# Side-chain replacements in an antibody Fv against a Spongiibacter DUF3081 protein

The target was a DUF3081 domain-containing protein from Spongiibacter. Its site combined a charged helical face with a neighbouring strand and loops.

Target sequence: MEKRKFRPAELLRSFELVQQYGVASSDSWGREYGPIKVSSGIDGYTITLENRRASVTVNFHNTLSFSTTDRAALESLHRDIANVSRELNEVA

Starting Fv: VH: EVQLVQSGAEVKKPGASVKVSCKASGYTFEIYFMHWVRQAPGQGLEWIGGIQPRIGKAFYRRKFQGRVTMTADTSTSTVYMELSSLRSEDTAVYYCARGSGGLGLFEYWGQGTLVTVSS VL: DVQVTQSPSSLSASVGDRVTITCRSSESVLNEDDFEQLSWYLHKPGKAPQLLIYEASERESGVPDRFSGSGSGTDFTLTISSLQPEDFATYYCQQGKHTPPTFGQGTKVEIK

Predicted complex (target, then binder):
């Protein structure tokens, strides 16, 4: 767990990449690239990254909130975010 | 469900070009890389290159640089690979494969297109 | 280019046997996020390749649990715990950490 933890700065970078290179989600809000959807909170200060199993929210002071405590779901989320970021950095 | 449907088999003479198509369905075409991988008779799998269909940016394995062009048509959800100056060693089955992020995850594959280069 | 070498090149086995295939990468495939970018594919003549294992040990959806992967860094193993008639195929490992992505030369598994 410790060597695969979420880092707020990397989550913010991933959010920016998906905002720039992704497409509008099939939902009425947010954007997506690959298995990852990103969105901003109503307050304009929070961002959320999610896949079909879990979400992570970066709060104003860079604290993290998770939709679940399920380790496998969080690992799948970290995996998907990392893979999307790596792919989008190739085209940036 | 994700499907990748490729164009039919081709027979070409040395020096000619071939253009293989890969039509995607069942997912949002624009937000995944599409890759091309080939297998010559009696050989293993060889990555040729990939393209991000929305951006239109393509990356090619060095040995194919200058002979291969990959393009995408987002209106038809179709990727094309054109290989020019064909040689007999280009005889192979050509596969399109959808990436799932990074270079290491070819999750869905087309049925393959046999390209035969012979006089 | 990163070389990926499989062993053995071919093998013959009976239904029910435990089969082990090894894969060695000339460079580490561990990425900055501590994921092993190493995948295994099954390929039958006339069919598309099929992803079995990704990130060294994660089974793709729909893949039977008799298939398992292990290893880290440069050395990886695919294990088939009880070989079935439908498992005769050529198996490929593939590294995805380094550009270009590269495949092993393949391991042909023949069922007696």
């Amino acid at each position: 767990m410790e060597k695969r933890k979420f880092r707020p700065a990397e989550l913010l970078r991933s959010f920016e990449l998906v905002q720039q290179y992704g497409v509008a989600s099939s939902d009425s809000w947010g954007r997506e690239y690959g298995p990852i959807k990103v969105s901003s909170g109503i307050d304009g200060y929070t961002i959320t990254l999610e896949n079909r199993r879990a979400s992570v929210t970066v709060n104003f002071h860079n604290t993290l909130s998770f939709s679940t405590t399920d380790r496998a779901a969080l690992e799948s989320l970290h995996r998907d975010i990392a893979n999307v970021s790596r792919e989008l950095n190739e085209v940036a | 469900e994700v499907q990748l449907v490729q164009s039919g088999a081709e027979v070409k003479k040395p020096g000619a070009s071939v253009k293989v198509s890969c039509k995607a369905s069942g997912y949002t075409f624009e937000i995944y890389f599409m890759h091309w991988v080939r297998q010559a008779p009696g050989q293993g799998l060889e990555w040729i290159g990939g393209i991000q269909p929305r951006i239109g940016k393509a990356f090619y394995r060095r040995k194919f640089q200058g002979r291969v062009t990959m393009t995408a048509d987002t209106s038809t959800s179709t990727v094309y690979m054109e290989l020019s100056s064909l040689r007999s060693e280009d005889t192979a089955v050509y596969y399109c494969a959808r990436g799932s992020g990074g270079l290491g995850l070819f999750e869905y594959w087309g049925q393959g297109t046999l390209v035969t280069v012979s006089s | 280019d990163v070389q990926v070498t499989q062993s053995p090149s071919s093998l013959s086995a009976s239904v029910g046997d435990r089969v082990t295939i090894t894969c060695r990468s000339s460079e580490s495939v561990l990425n900055e996020d501590d994921f092993e970018q190493l995948s295994w594919y099954l390929h039958k003549p006339g069919k598309a390749p099929q992803l079995l294992i990704y990130e060294a040990s994660e089974r793709e959806s729909g893949v039977p649990d008799r298939f398992s992967g292990s290893g880290s860094g440069t050395d990886f193993t695919l294990t088939i715990s009880s070989l079935q008639p439908e498992d005769f195929a050529t198996y490929y490992c593939q590294q995805g950490k380094h550009t270009p992505p590269t495949f092993g030369q393949g391991t042909k598994v023949e069922i007696k």

Binder residues carry H: (heavy) or L: (light), target residues have no prefix, and numbering is sequential along each chain. All structures and binding outcomes were computed, and none was measured.

Initially, the heavy chain covered Y21 to V23, E32 to G34, and helix residues E87, E90 and V91. The light chain met a largely basic patch around R79 and R86. Each step started from the template, meaning the best design so far.

## 1. L:E58I

The predicted binding outlook for L:E58I was positive. The CDR-L2 glutamate had formed a salt bridge with R79, whereas isoleucine kept only the packing. Elsewhere, the H:G102 backbone gained a hydrogen bond to E87. Exposed salt bridges often contribute little, so nonpolar contact with the arginine may have sufficed. This variant became the template.

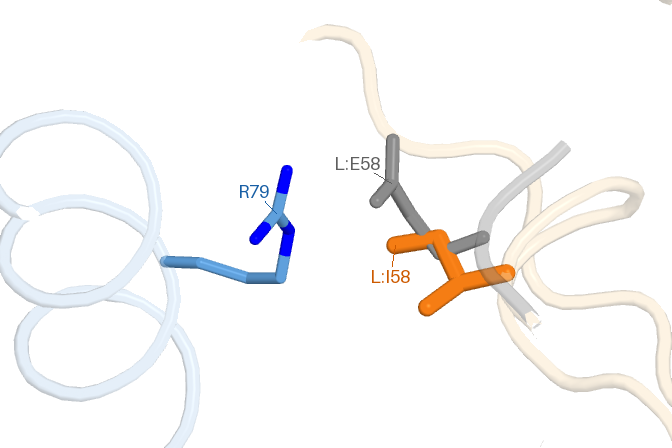
L:E58I beside R79, with the old side chain gray, the new one orange and the target blue. The close-ups each come from a single predicted structure, whose polar contacts are dashed; the text follows the consensus of the predictions, so the two can differ.

## 2. H:I31E, H:R54Q, H:G101V, L:D33W

With these replacements, the binder was expected to bind far less tightly. No reliable pose emerged. In the template, H:I31 had nestled against V23 and E32 to G34, H:R54 and H:G101 had hydrogen-bonded to target backbone, and L:D33 had paired with R86. Burying a charge or crowding the glycine could have hurt, but neither was tested alone.

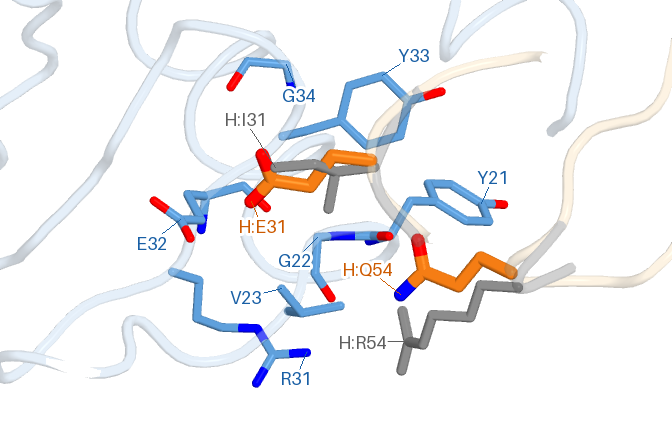
H:R54Q and H:I31E overlaid on the template pose, near Y21 to V23 and R31 to G34.

## 3. H:R54S, H:G102K, L:E32D, L:I58Y

Built from the same template, this variant was predicted to be much the weaker binder. Its placement was uncertain, leaving only the old contacts as clues. Shorter side chains may have missed the bonds from H:R54 to the Y21 and G22 backbone, and from L:E32 to R86. Added bulk at H:102 and L:58 may have crowded E87 and R79.

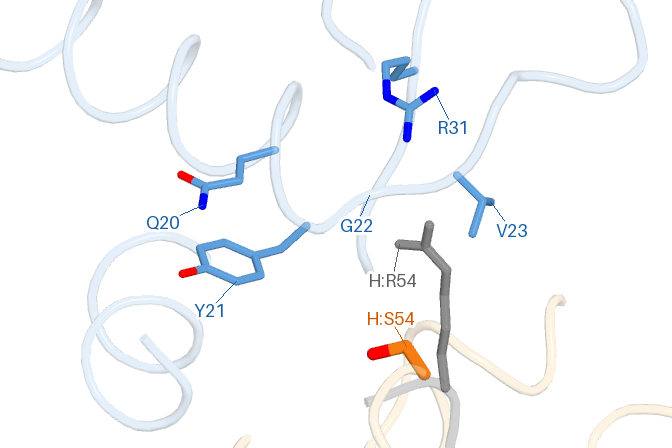
H:R54S overlaid on the template pose, near Q20 to V23 and R31.

## 4. H:R54K, H:L103I

In models of the complex, the H:R54K and H:L103I variant bound more favorably than the template. Lysine kept the V23 packing and gave up the hydrogen bonds to Y21 and G22, but it also avoided arginine's close approach to the positive R31. In CDR-H3, H:103 traded contact with N83 for E87 and E90. Reduced repulsion or better helix packing could explain the gain, and both replacements were carried forward.

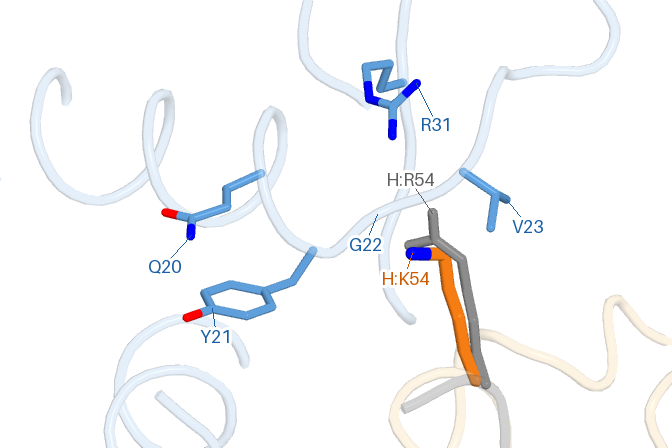
H:R54K beside Q20 to V23 and R31.

## 5. H:I31L

Following H:I31L, the complex was predicted to be far less stable. Isoleucine had fitted against V23 and E32 to G34 while its backbone bonded to G34, and the leucine variant could not be placed reliably. Since the two residues are isomers, this CDR-H1 position apparently depended on shape as well as hydrophobicity.

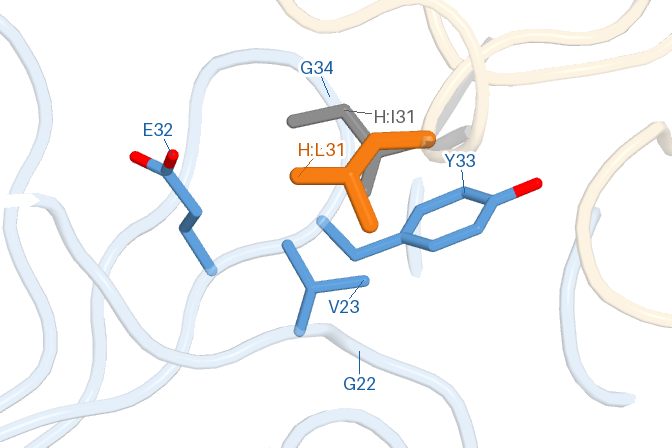
H:I31L overlaid on the template pose, near G22, V23 and E32 to G34.

## 6. H:I55T

Due to H:I55T, the modelled interaction was badly undermined. The CDR-H2 isoleucine had rested on Y21 and V91, linking separate stretches of the target. The variant had no dependable pose, but threonine was probably too small and polar for this hydrophobic patch.

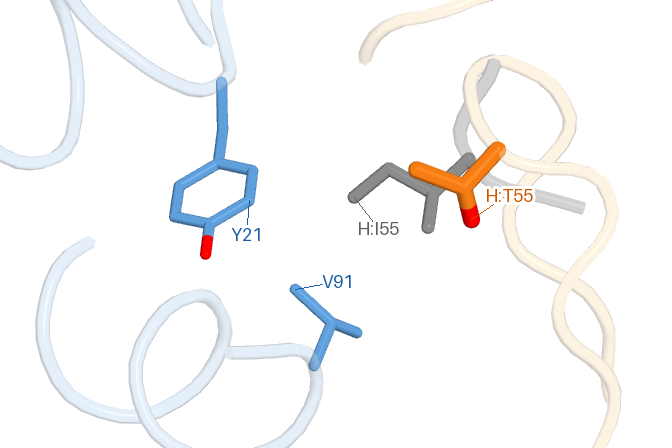
H:I55T overlaid on the template pose, beside Y21 and V91.

## 7. L:P101T

For L:P101T, the computed binding outlook was negative. Neither residue made lasting contact with the target, although H:Y32 lost its hydrogen bond to G34. Local contacts did not explain the result; proline may have helped hold CDR-L3 in shape.

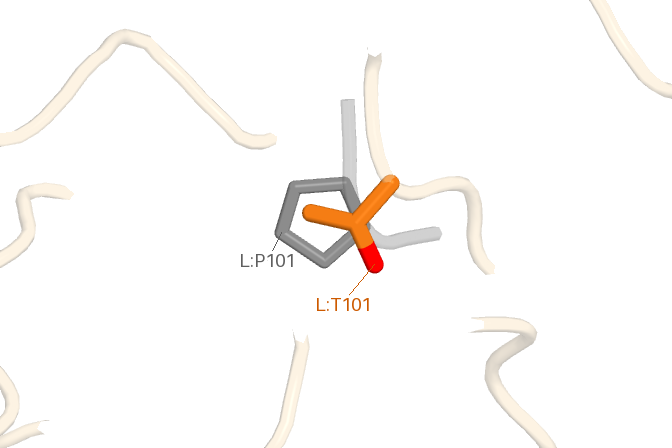
L:P101T, with no target residue close enough to draw.

## 8. H:I31T, H:Q52N, H:I103L, L:T99Y

With this set, much weaker binding was expected. No trustworthy pose was available to show new contacts. H:Q52 had hydrogen-bonded to Y33 and lain against Y33 and V91, so the shorter asparagine may have fallen short. However, H:31 by the strand, H:103 on the helix and the noncontacting L:99 changed too, leaving the cause unresolved.

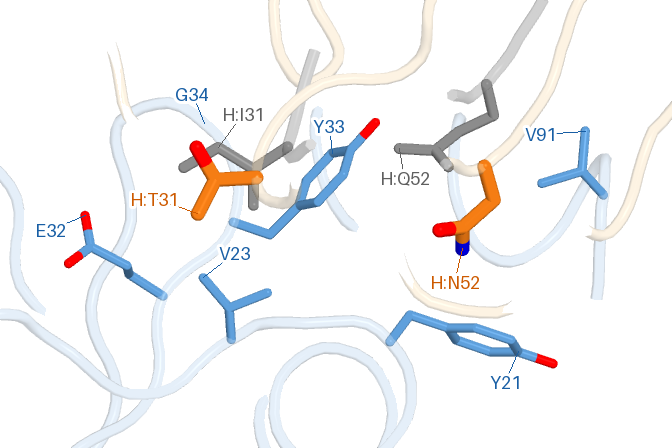
H:I31T and H:Q52N near Y21, V23, E32 to G34 and V91.

## 9. H:I31T, H:S100A, H:I103F, L:D34E

This variant was built from the step 4 template and was predicted to be the stronger binder. H:T31 packed less widely than isoleucine but retained V23, Y33 and the backbone bond to G34, while its hydroxyl added a hydrogen bond to the G34 backbone. L:E34 reached K5 for a salt bridge, where the shorter aspartate had lacked a stable contact. H:A100 lost a faint contact with P35, and H:F103 only grazed E87.

Elsewhere, H:T28 bonded to E32, H:K57 bonded to the E90 backbone and H:Y32 met P35, while H:G102 lost its bond to E87. The new polar contacts plausibly outweighed the losses, though no replacement was isolated. All four entered the template.

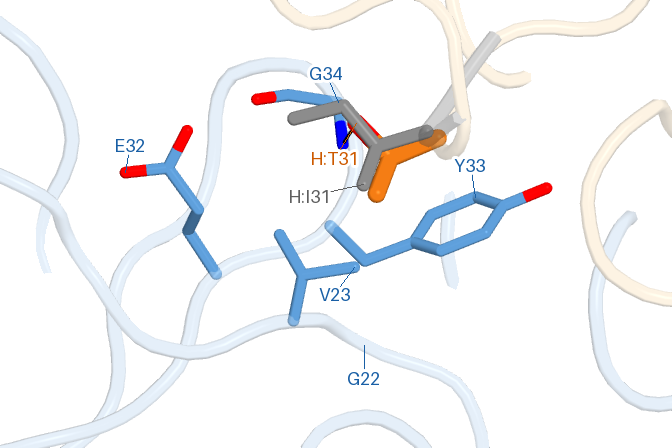
H:I31T beside G22, V23 and E32 to G34.

## 10. H:T31F, H:K57R, L:D33E, L:E34T

When modelled with the target, this variant bound far less favorably than the template. Its binding geometry remained unresolved. Phenylalanine removed the hydroxyl that had bonded to G34, and L:T34 lacked the charge that had paired with K5. The milder replacements might also have disturbed contacts with E90 and R86.

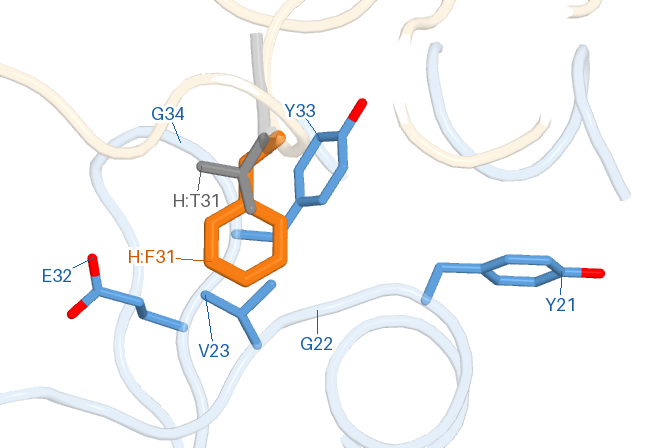
H:T31F overlaid on the template pose, near Y21 to V23 and E32 to G34.

## 11. H:Y32Q, H:K57S, H:G101M, L:N31W

Following these replacements, the computed complex was much less stable. It had no well-defined pose. H:Y32 had engaged G34 and P35, H:K57 had bonded to E90, and L:N31 had merely brushed R86. H:G101 had bonded backbone to backbone with V84, a close approach that methionine may have blocked, although the other changes could also have been responsible.

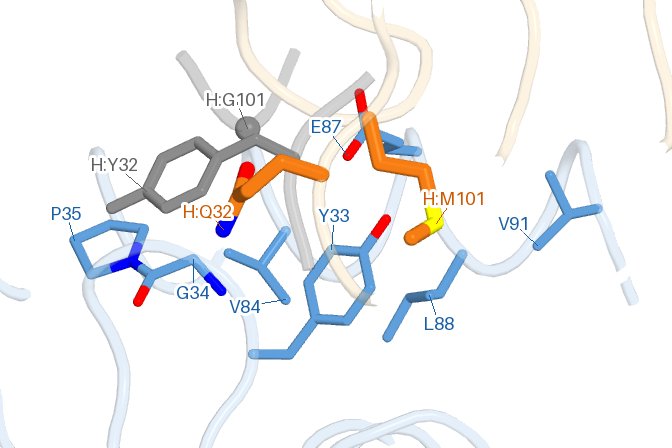
H:G101M and H:Y32Q overlaid on the template pose, near Y33 to P35, V84 and E87.

## 12. H:T31I, H:F33Y, H:G101A, L:F35R

Due to this combination, the predicted interaction was severely weakened. The Fv adopted a different pose, with H:I31 on L12, F15 and E16, H:Y33 on Y45 and F60, and H:A101 on P8. L:F35 had covered H78, R79 and A82, whereas arginine bonded to the R4 and F6 backbone, near the like-charged R7. A positive residue probably suited the original basic patch poorly, but the shift could not be assigned to it alone.

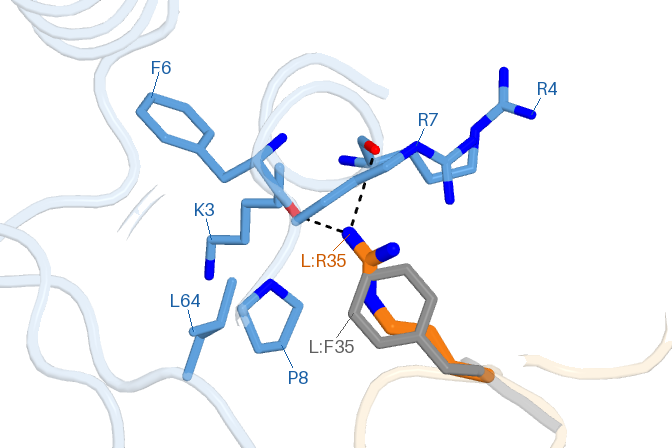
L:F35R near R4, F6, R7 and P8, with the old binder laid onto the new pose.

## 13. H:I55N, L:D33E

The predicted outlook for H:I55N with L:D33E was strongly negative. No convincing pose was found. Asparagine made the residue facing Y21 and V91 polar, as threonine had in step 6, which may have been enough to explain the loss. L:D33E kept the charge but could have altered the fit against A82 and R86.

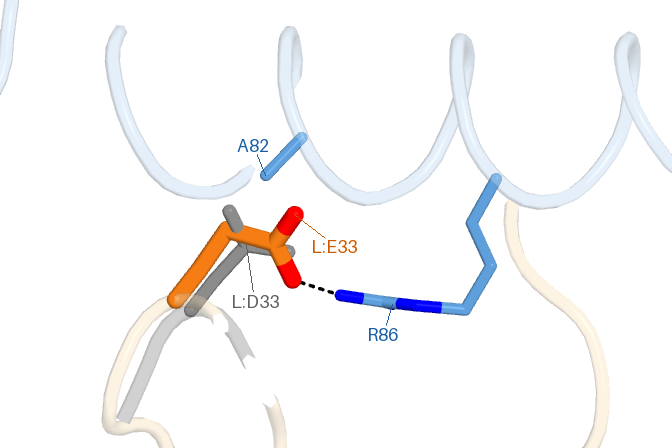
L:D33E beside A82 and R86.

## 14. H:F33G, L:I58L

With H:F33G and L:I58L, the Fv was expected to hold the target far less tightly. Phenylalanine had lain across E87 and V91, while glycine scarcely reached E87, and leucine only skimmed R79. H:I55 also lost Y21. New packing by H:Q52 on Y33 and H:K54 on Y21 and G22 did not compensate. Losing the ring seemed the likelier cause, though it was not tested separately.

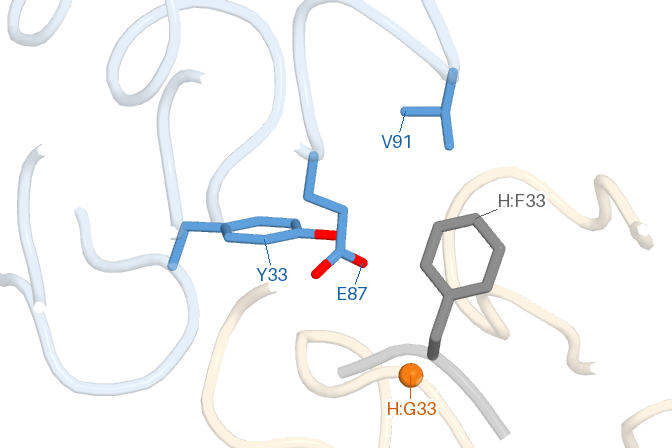
H:F33G beside Y33, E87 and V91.

## 15. H:T31Y

The H:T31Y variant, made from the step 9 template, was predicted to be a far weaker binder. It could not be positioned with confidence. Threonine had fitted against V23 and Y33 while bonding to G34, and tyrosine was probably too large to put its hydroxyl in the same place.

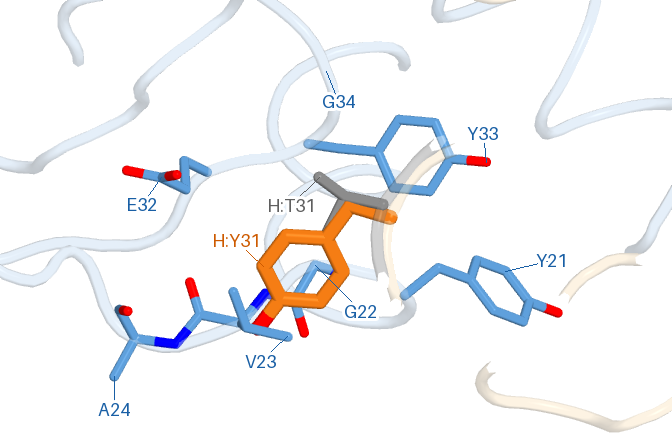
H:T31Y overlaid on the template pose, near Y21 to A24 and E32 to G34.

## The resulting design and what the target wanted

The best design came from step 9 and was predicted to bind far better than the start, with a confidently modelled interface. It carried H:I31T, H:R54K, H:S100A, H:L103F, L:D34E and L:E58I.

Final Fv: VH: EVQLVQSGAEVKKPGASVKVSCKASGYTFETYFMHWVRQAPGQGLEWIGGIQPKIGKAFYRRKFQGRVTMTADTSTSTVYMELSSLRSEDTAVYYCARGAGGFGLFEYWGQGTLVTVSS VL: DVQVTQSPSSLSASVGDRVTITCRSSESVLNEDEFEQLSWYLHKPGKAPQLLIYEASIRESGVPDRFSGSGSGTDFTLTISSLQPEDFATYYCQQGKHTPPTFGQGTKVEIK

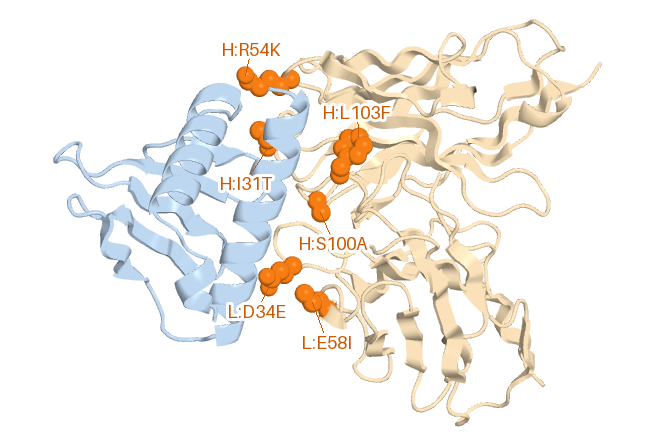
The final complex, with the target pale blue, the binder pale orange and side chains that differ from the start as orange spheres.

The predictions favored a compact, β-branched residue at H:31, where threonine could also bond to G34, and hydrophobic isoleucine at H:55 against Y21 and V91. Single replacements supported both preferences, along with keeping L:P101.

Less direct evidence, from combined replacements, favored aromatic H:Y32 and H:F33, glutamine at H:52, lysine at H:54 and glycine at H:101 beside V84. On the light chain, the preferred models placed acidic L:D33, L:E34 and L:E55 against R86, K5 and R79 respectively, with nonpolar L:F35 and L:I58 around R79.

The predictions argued against leucine or aromatic rings at H:31 and small polar residues at H:55. More tentatively, they also disfavored adding a side chain at H:101 or removing the ring at H:33.